# Side-chain chemistry at a nanobody interface with an MqsR family toxin

A binder at this site has to meet two chemical demands at once. Acidic side chains, many of them on helices, are well solvated in water and need polar partners when covered, while a nearby tryptophan and tyrosine offer broad surfaces for nonpolar contact. The target is a Pseudomonas toxin of the MqsR family, from a type II toxin-antitoxin system, and the binder is a 118-residue nanobody. All structures and changes in binding described here are computational predictions, not experimental observations.

Target sequence: MEAQKNENVGPTYNLENLKKTVKDLGKKSFTGSSMAGIAELGMTVEDAIDCIDCLCIDDFYKTMPSMKDPGHFQDVYHGKYWSEEIYIKFTGYTVGPVVISFKEK

Starting nanobody: QVQLVEYGGGSVQAGGYLRLSCVASGSTSSIKLMGWYRQAPGKERELVASITRSGYINYADSVKGRFTISRDNAKNTVYLQMNSLKPEDTAVYYCAALAGGGNRETYWGQGTQVTVSS

Backbone model:
């Protein structure tokens, strides 16, 4: 059975603004769960920030609704870091951390 | 813009060793990942080894245990120590650098020939 891939809808949040926020806030831009995912990959936070800085719009996979915050959306990217493909999920709604998932795809 | 210059290629007998180096210049602060690719005649270019600024390393399975990548961030230089060379390692070796920012960009060196004779 073939699952429906991403919608033809673009990202909810501006990618370049997300990158700037991540660079400005460093590890404060990552939730505990995204930090755990970084560690599971054997990466440092600096590696994760660099990976996010290398994202482009072609890496966008889908936007999805937040289960915690009804009416708000999260953007998913499949980051490519040469031999690694990484699932990265962003929120731009809250004032807290913007990276909510960072894990092997 | 980033420029990459490779050094250290050449010919050796099987079982021998070579050390490659690659020096990056230009807008090097944008470089996130450096590494080596190789291309043998009639084959696709393949990743050999990569290293991040923090020292996170990946190797192709075919070179694990024989090749060692290292990086000197202050000199913007990446090294590839190639031990126990085999004729199958014969290829043009390319230094590569992945830069971040607005658009993801991979920069390439001109390549250096490595030839391993049986």
């Amino acid at each position: 059975m073939e699952a429906q891939k991403n919608e033809n809808v673009g990202p909810t949040y501006n990618l370049e603004n997300l990158k700037k926020t991540v660079k400005d806030l460093g590890k404060k831009s990552f939730t505990g769960s995204s930090m755990a995912g970084i560690a599971e990959l054997g990466m440092t936070v600096e590696d994760a920030i660099d990976c996010i800085d290398c994202l482009c719009i072609d890496d966008f996979y889908k936007t999805m609704p937040s289960m915690k915050d009804p009416g708000h959306f999260q953007d998913v990217y499949h980051g490519k870091y040469w031999s690694e493909e990484i699932y990265i999920k962003f929120t731009g709604y809250t004032v807290g951390p913007v990276v909510i998932s960072f894990k092997e795809k | 813009q980033v420029q990459l210059v490779e050094y250290g290629g050449g010919s050796v007998q099987a079982g021998g060793y070579l050390r490659l180096s690659c020096v990056a210049s230009g807008s090097t602060s944008s470089i996130k990942l450096m590494g080596w690719y190789r291309q043998a005649p009639g084959k696709e270019r393949e990743l050999v080894a990569s290293i991040t600024r923090s020292g996170y390393i990946n190797y192709a399975d075919s070179v694990k245990g024989r090749f060692t990548i290292s990086r000197d961030n202050a000199k913007n230089t990446v090294y590839l120590q190639m031990n126990s060379l085999k004729p199958e390692d014969t290829a043009v070796y390319y230094c590569a650098a992945l830069a971040g920012g607005g658009n993801r960009e991979t920069y390439w060196g001109q390549g250096t020939q490595v030839t391993v004779s049986s």

Numbering runs sequentially along each chain and follows no antibody scheme. In the starting model, the binder's K32 in CDR1 and T52, R53 and S54 in CDR2 face the helix bearing target D47, D50 and D53. Binder L33, Y37, L47, S50, A96 and L98 gather around target W82, while G101 and R104 in CDR3 reach the end of that helix. Each round is made on, and compared with, the baseline, meaning the best design up to that point.

## Round 1: R104->P

Binder R104 lies against target C54, hydrogen-bonds to its backbone and forms a salt bridge with target D59. With proline here, the design ranks far lower, and the model cannot place it reliably. Proline can make neither polar interaction and also constrains the CDR3 backbone, so either effect could be responsible.

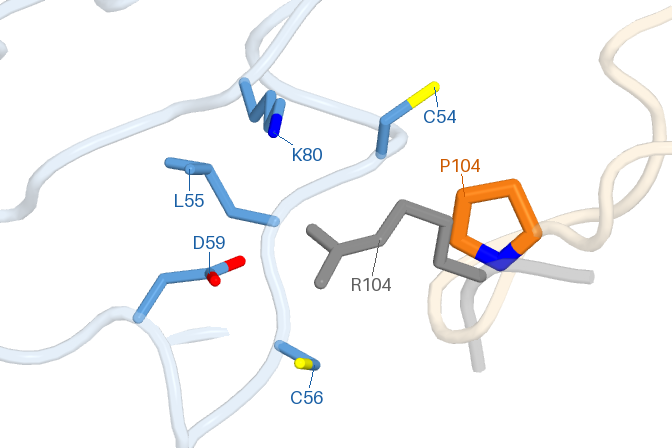
R104->P near target C54, C56 and D59, with the old side chain in gray, the new one in orange and target residues in blue. Throughout, dashed lines are the polar contacts of just the one model drawn; the text counts only contacts that most of the models share.

## Round 2: S50->V

S50 in the binder's CDR2 rests against target W82. The valine variant scores below the baseline, and its binding geometry is uncertain. A nonpolar group might seem to suit tryptophan, but valine branches next to the backbone and may fit this spot poorly.

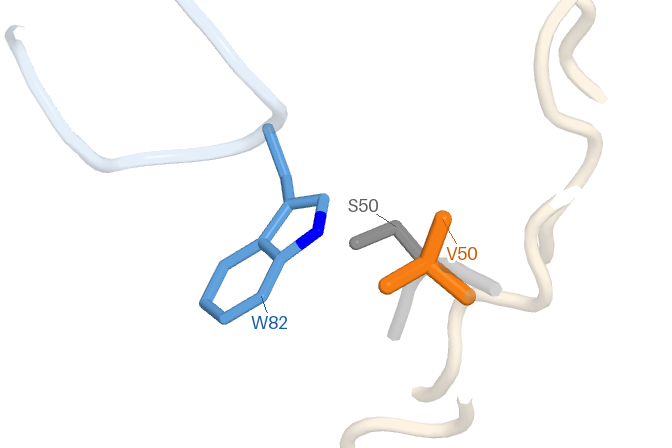
S50->V beside target W82.

## Round 3: M34->T

Binder M34, in CDR1, only grazes target W82. Threonine is predicted to impair binding and yields no dependable complex. So marginal a contact does not explain the loss, although this position usually points into a nanobody's core and may support the loop.

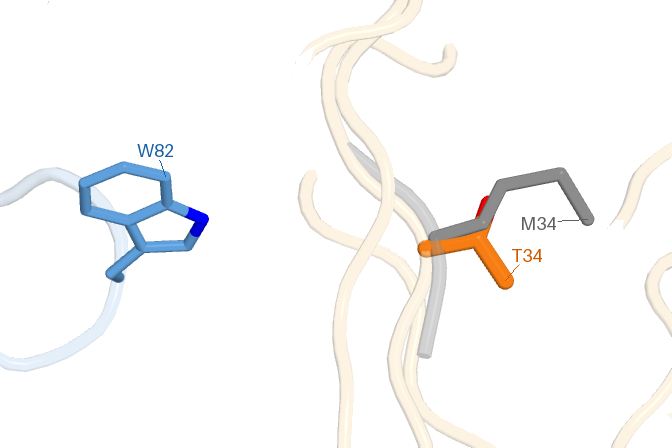
M34->T near target W82.

## Round 4: T52->S

Binder T52 both touches and hydrogen-bonds to target D47. Serine ranks far higher, and this design becomes the baseline. The hydrogen bond survives, and new interactions appear elsewhere: binder R53 pairs with target E46, while binder S54 and T106 hydrogen-bond to target T44 and W82, respectively. Removing a methyl group while keeping the hydroxyl probably lets CDR2 settle more comfortably against the helix.

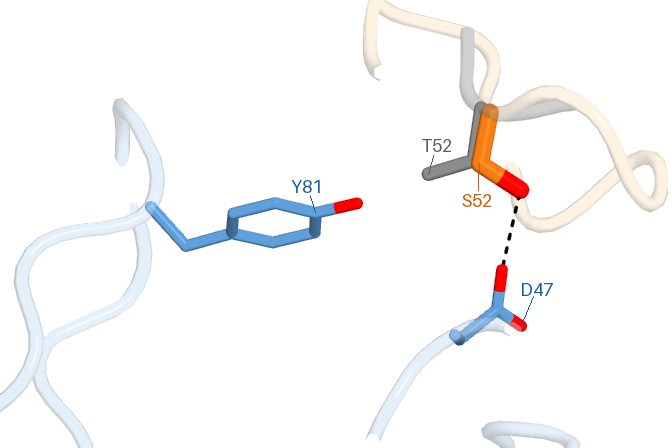
T52->S with target D47 and Y81.

## Round 5: L98->K and R104->Y

In CDR3, L98 nestles against target C54, Y81 and W82. Binder R104 retains its bonds to target C54 and D59 and now also touches C56. Predicted affinity is much lower after the two substitutions, and no reliable arrangement emerges. Lysine brings charge to a largely nonpolar patch and tyrosine gives up a salt bridge, but their effects cannot be separated.

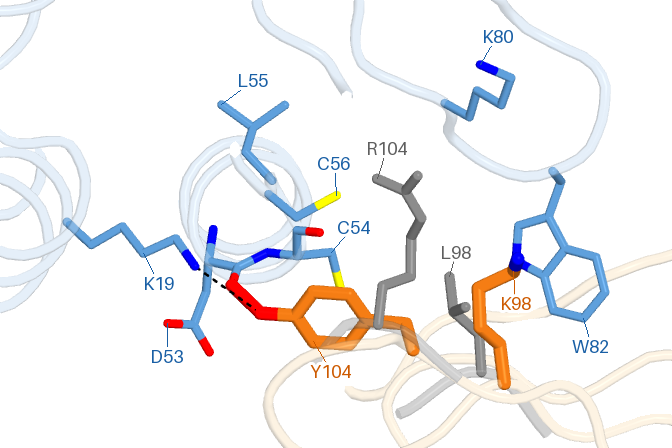
L98->K and R104->Y amid target C54, C56, K80 and W82.

## Round 6: R104->L

Leucine replaces the binder arginine that links target C54 and D59. The variant scores far below the baseline, without a trustworthy docked structure. Leucine does not restrict the backbone as proline does, which suggests that losing the guanidinium group is costly in itself.

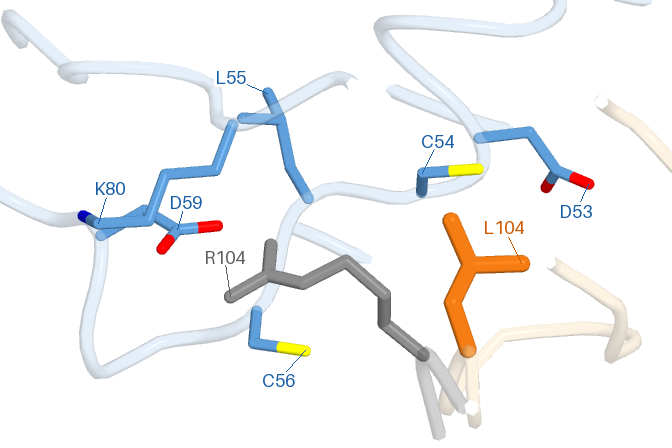
R104->L laid onto the earlier design's pose, near target C54, C56 and D59.

## Round 7: S54->Q and A97->L

Binder S54 hydrogen-bonds to target T44 and D47, and A97 in CDR3 brushes target W82. Together, the substitutions are expected to reduce affinity greatly, and the position of the binder becomes uncertain. Glutamine may overreach serine's partners, or leucine may crowd the base of CDR3; this round cannot tell which.

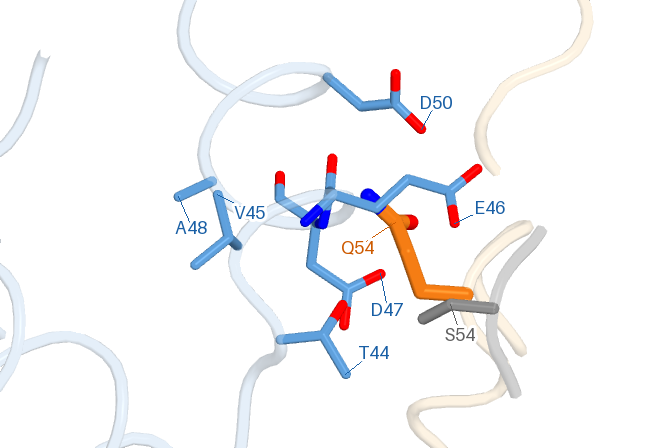
S54->Q laid onto the earlier design's pose, beside target T44, E46 and D47.

## Round 8: K32->R

Binder K32 lies along target D50, D53 and C54, forming salt bridges with both aspartates. Arginine ranks lower despite carrying the same charge, and keeps only the contact with target C54. In CDR2, R53 loses its salt bridge to target E46, and Y56 its hold on target L41 and D47. The compact ammonium group of lysine seems to fit between the aspartates better than a broad guanidinium.

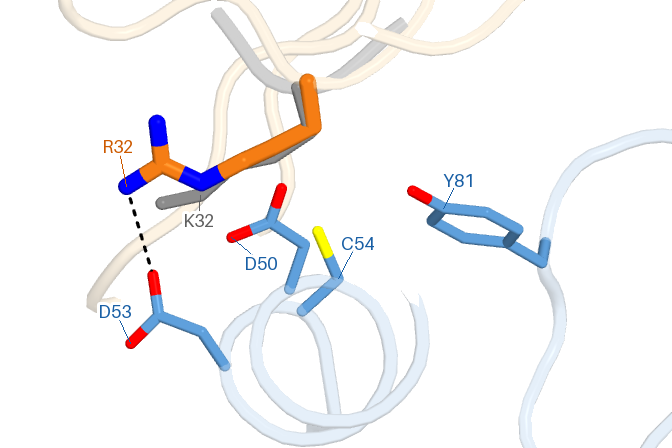
K32->R facing target D50, D53 and C54.

## Round 9: S54->F

Phenylalanine replaces the binder serine that hydrogen-bonds to target T44 and D47. Predicted affinity is about the same, and the baseline is retained. The ring lies against target E46 and D47, and binder Y56 gains contact with target Y81. Meanwhile, binder R53, L98 and G101 lose interactions with target E46, Y81 and D53, respectively. The position evidently has room for bulk, with new packing perhaps offsetting the lost bonds.

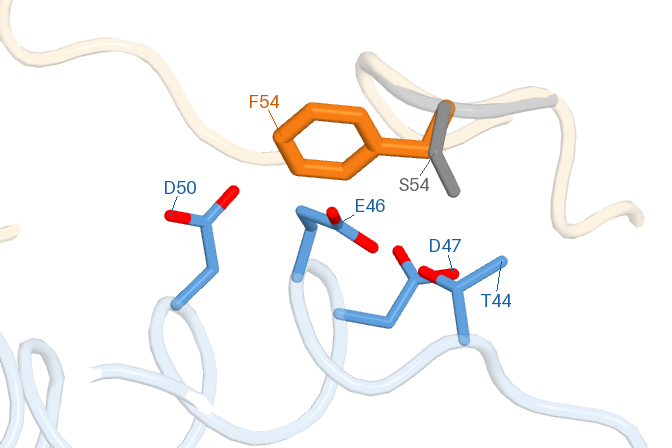
S54->F next to target T44, E46 and D47.

## Round 10: R104->M

Methionine takes the place of binder R104, the partner of target C54 and D59. This is predicted to impair binding severely, and the model finds no convincing complex. Methionine approximates the long, flexible stem of arginine, so reach without a charged, hydrogen-bonding tip appears insufficient.

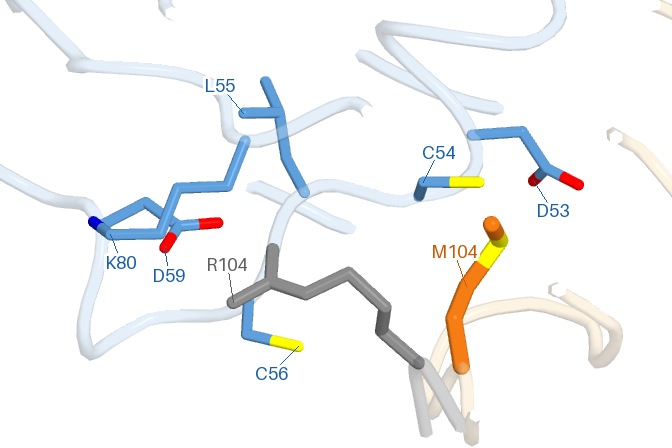
R104->M laid onto the earlier design's pose, with target C54, C56 and D59.

## Round 11: L33->I and R104->I

L33 in CDR1 contacts target Y81 and W82, while binder R104 engages target C54, C56 and D59. The double isoleucine variant ranks far lower and cannot be positioned with confidence. Given the earlier rounds, losing the arginine could account for this, leaving the effect of L33->I unknown.

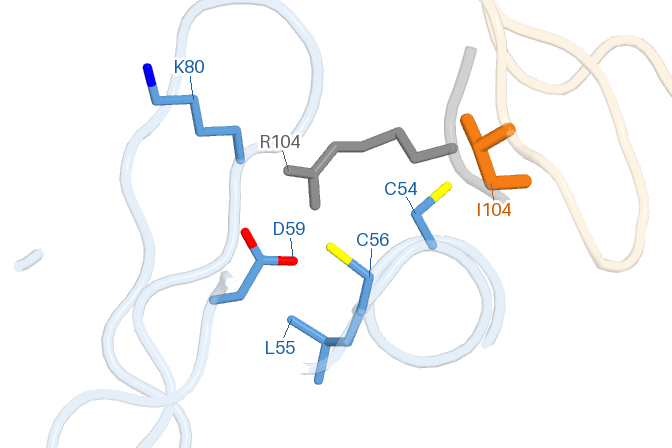
R104->I near target C54, C56 and D59.

## Round 12: R53->H and L98->M

Binder R53 forms salt bridges with target E46 and D50, and binder L98 sits against target C54, Y81 and W82. The pair scores far below the baseline. Histidine makes no lasting contact, whereas methionine keeps leucine's partners and adds target K80. Binder Y37 gains a hydrogen bond to target W82, but binder Y56 loses those to target L41 and E84, and binder K32 draws back from target D53. The missing salt bridges are a plausible cause, though neither substitution is tested alone.

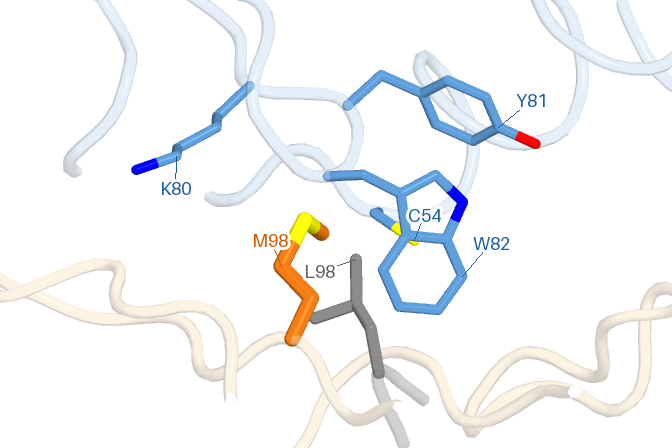
L98->M among target C54, K80, Y81 and W82.

## Round 13: G102->T and E105->R

Neither G102 nor E105, both in CDR3, makes persistent contact with the target. The combination is expected to enhance affinity and is carried forward as the baseline. T102 lightly touches target E16 and K19, while R105 stays out of contact. Binder Y56 now rests against target E84, and binder T106 loses its hydrogen bond to target W82. These modest shifts explain little. Threonine may stiffen the loop, and the charge reversal may suit an acidic surface at a distance, but neither can be credited individually.

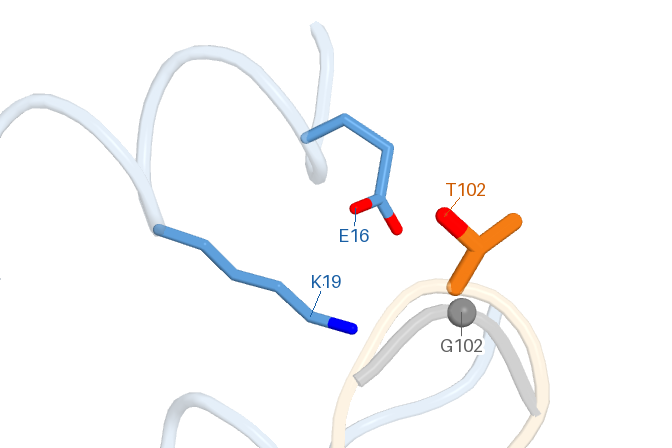
G102->T near target E16 and K19.

## Round 14: S54->K and A97->P

Binder S54 hydrogen-bonds to target T44 and D47, and binder A97 is at the margin of target W82. With lysine and proline, predicted affinity is far lower and the binding mode is unresolved. Since position 54 accommodates phenylalanine, size alone is an unlikely cause. Proline may distort the start of CDR3, although lysine cannot be excluded.

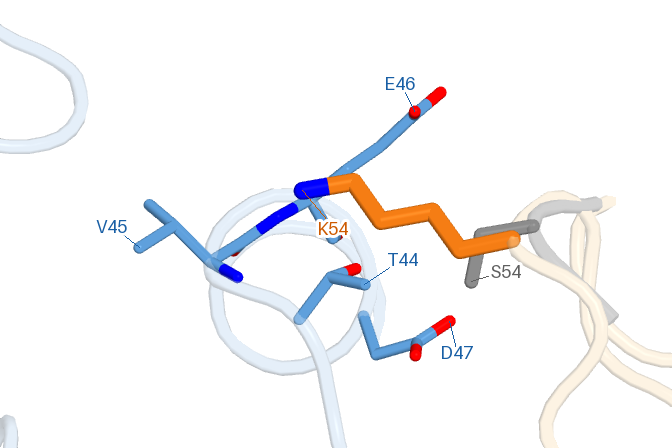
S54->K laid onto the earlier design's pose, near target T44, E46 and D47.

## Round 15: S52->R

The hydroxyl of binder S52 hydrogen-bonds to target D47. Arginine ranks far lower, with no credible placement on the target. Although its charge complements aspartate, it is probably too large for a position where even threonine scores below serine.

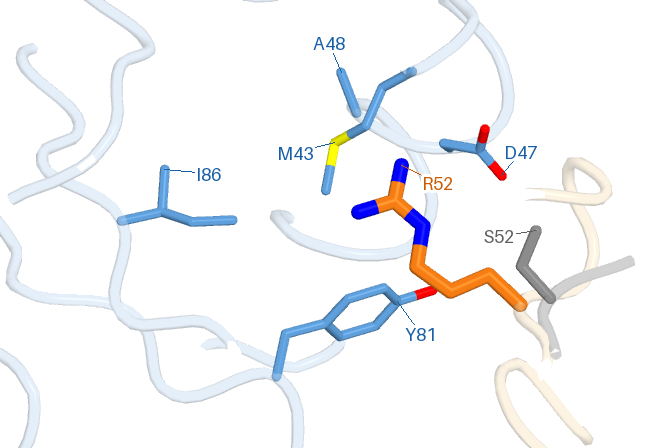
S52->R laid onto the earlier design's pose, among target M43, D47, Y81 and I86.

## Round 16: S50->R and N58->L

In CDR2, S50 touches target W82 and N58 hydrogen-bonds to target E84. This variant scores below the baseline. R50 maintains the tryptophan contact and forms a salt bridge with target E84, while L58 merely lies against that glutamate. The new ion pair may not repay the cost of fitting an arginine here and putting a nonpolar group beside a carboxylate.

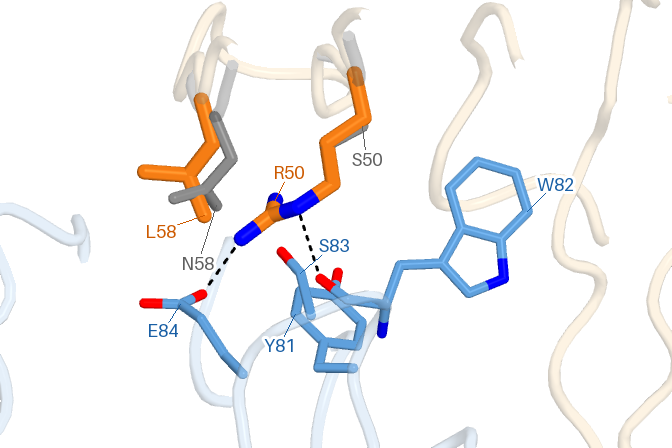
S50->R and N58->L with target W82 and E84.

## Round 17: Y56->R

Y56 in CDR2 contacts target G42, M43, D47 and E84, and hydrogen-bonds to E84 and the backbone of L41. Arginine is predicted to improve binding, giving a new baseline. It hydrogen-bonds to the backbones of both target L41 and G42, stays against M43 and D47, and forms a salt bridge with E84. Binder T106 regains its hydrogen bond to target W82 and lies against the ring, while binder S54 loses its bond to target T44. Guanidinium probably suits this cluster of carbonyl and carboxylate oxygens better than a neutral phenol.

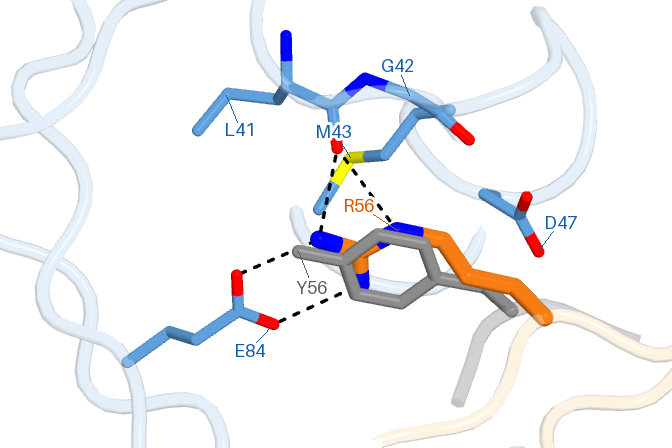
Y56->R with target L41, G42, M43, D47 and E84.

## Round 18: S50->G and T102->D

Binder S50 adjoins target W82, and binder T102 now rests against target E16. Predicted affinity is much lower with both substitutions. Glycine scarcely reaches the tryptophan, and aspartate places a negative charge close to target E16. Binder L47, N58 and A96 also lose their interactions with target S83, E84 and W82, respectively. Looser packing and charge repulsion may both contribute.

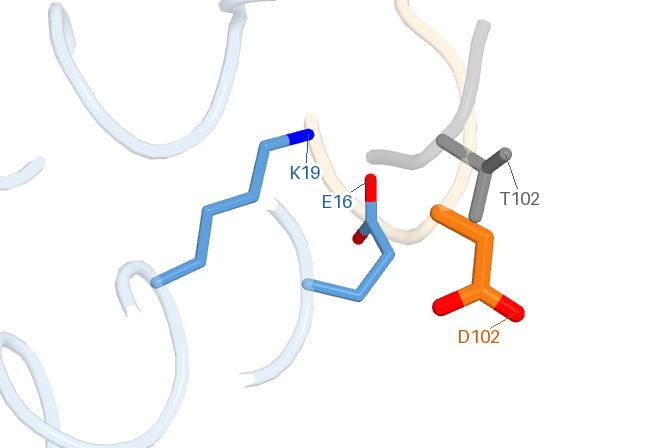
T102->D beside target E16 and K19.

## The final design

The best design overall comes from round 17 and carries T52->S, Y56->R, G102->T and E105->R. It ranks far higher than the starting nanobody, and its interface is predicted with confidence.

Final nanobody: QVQLVEYGGGSVQAGGYLRLSCVASGSTSSIKLMGWYRQAPGKERELVASISRSGRINYADSVKGRFTISRDNAKNTVYLQMNSLKPEDTAVYYCAALAGGTNRRTYWGQGTQVTVSS

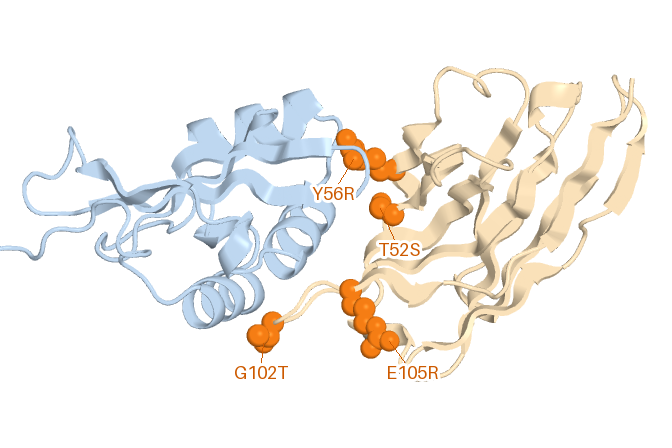
The final complex, with the target in pale blue, the binder in pale orange and side chains that differ from the start as orange spheres.

## What the target asks of a binder

The predictions favor positive side chains matched in shape to particular acidic sites. These are lysine at binder position 32 for target D50 and D53, arginine at 56 for E84 and the L41 and G42 backbone, and arginine at 104 for D59 and the C54 backbone. Arginine at 53, facing target D50, also appears worth keeping. Binder position 52 does best with a small serine hydroxyl for target D47, whereas 54 tolerates either serine or phenylalanine. T102 and R105 are favored as a pair.

Around target Y81 and W82, the models support retaining the binder's largely nonpolar cradle of L33, Y37, L47, A96 and L98, with serine at 50 and methionine at 34. They disfavor uncharged replacements at binder position 104, bulk at 52 and arginine at 32. On weaker evidence from paired substitutions, they also discourage changing binder A97, putting a charge at 98 or placing an acid opposite target E16.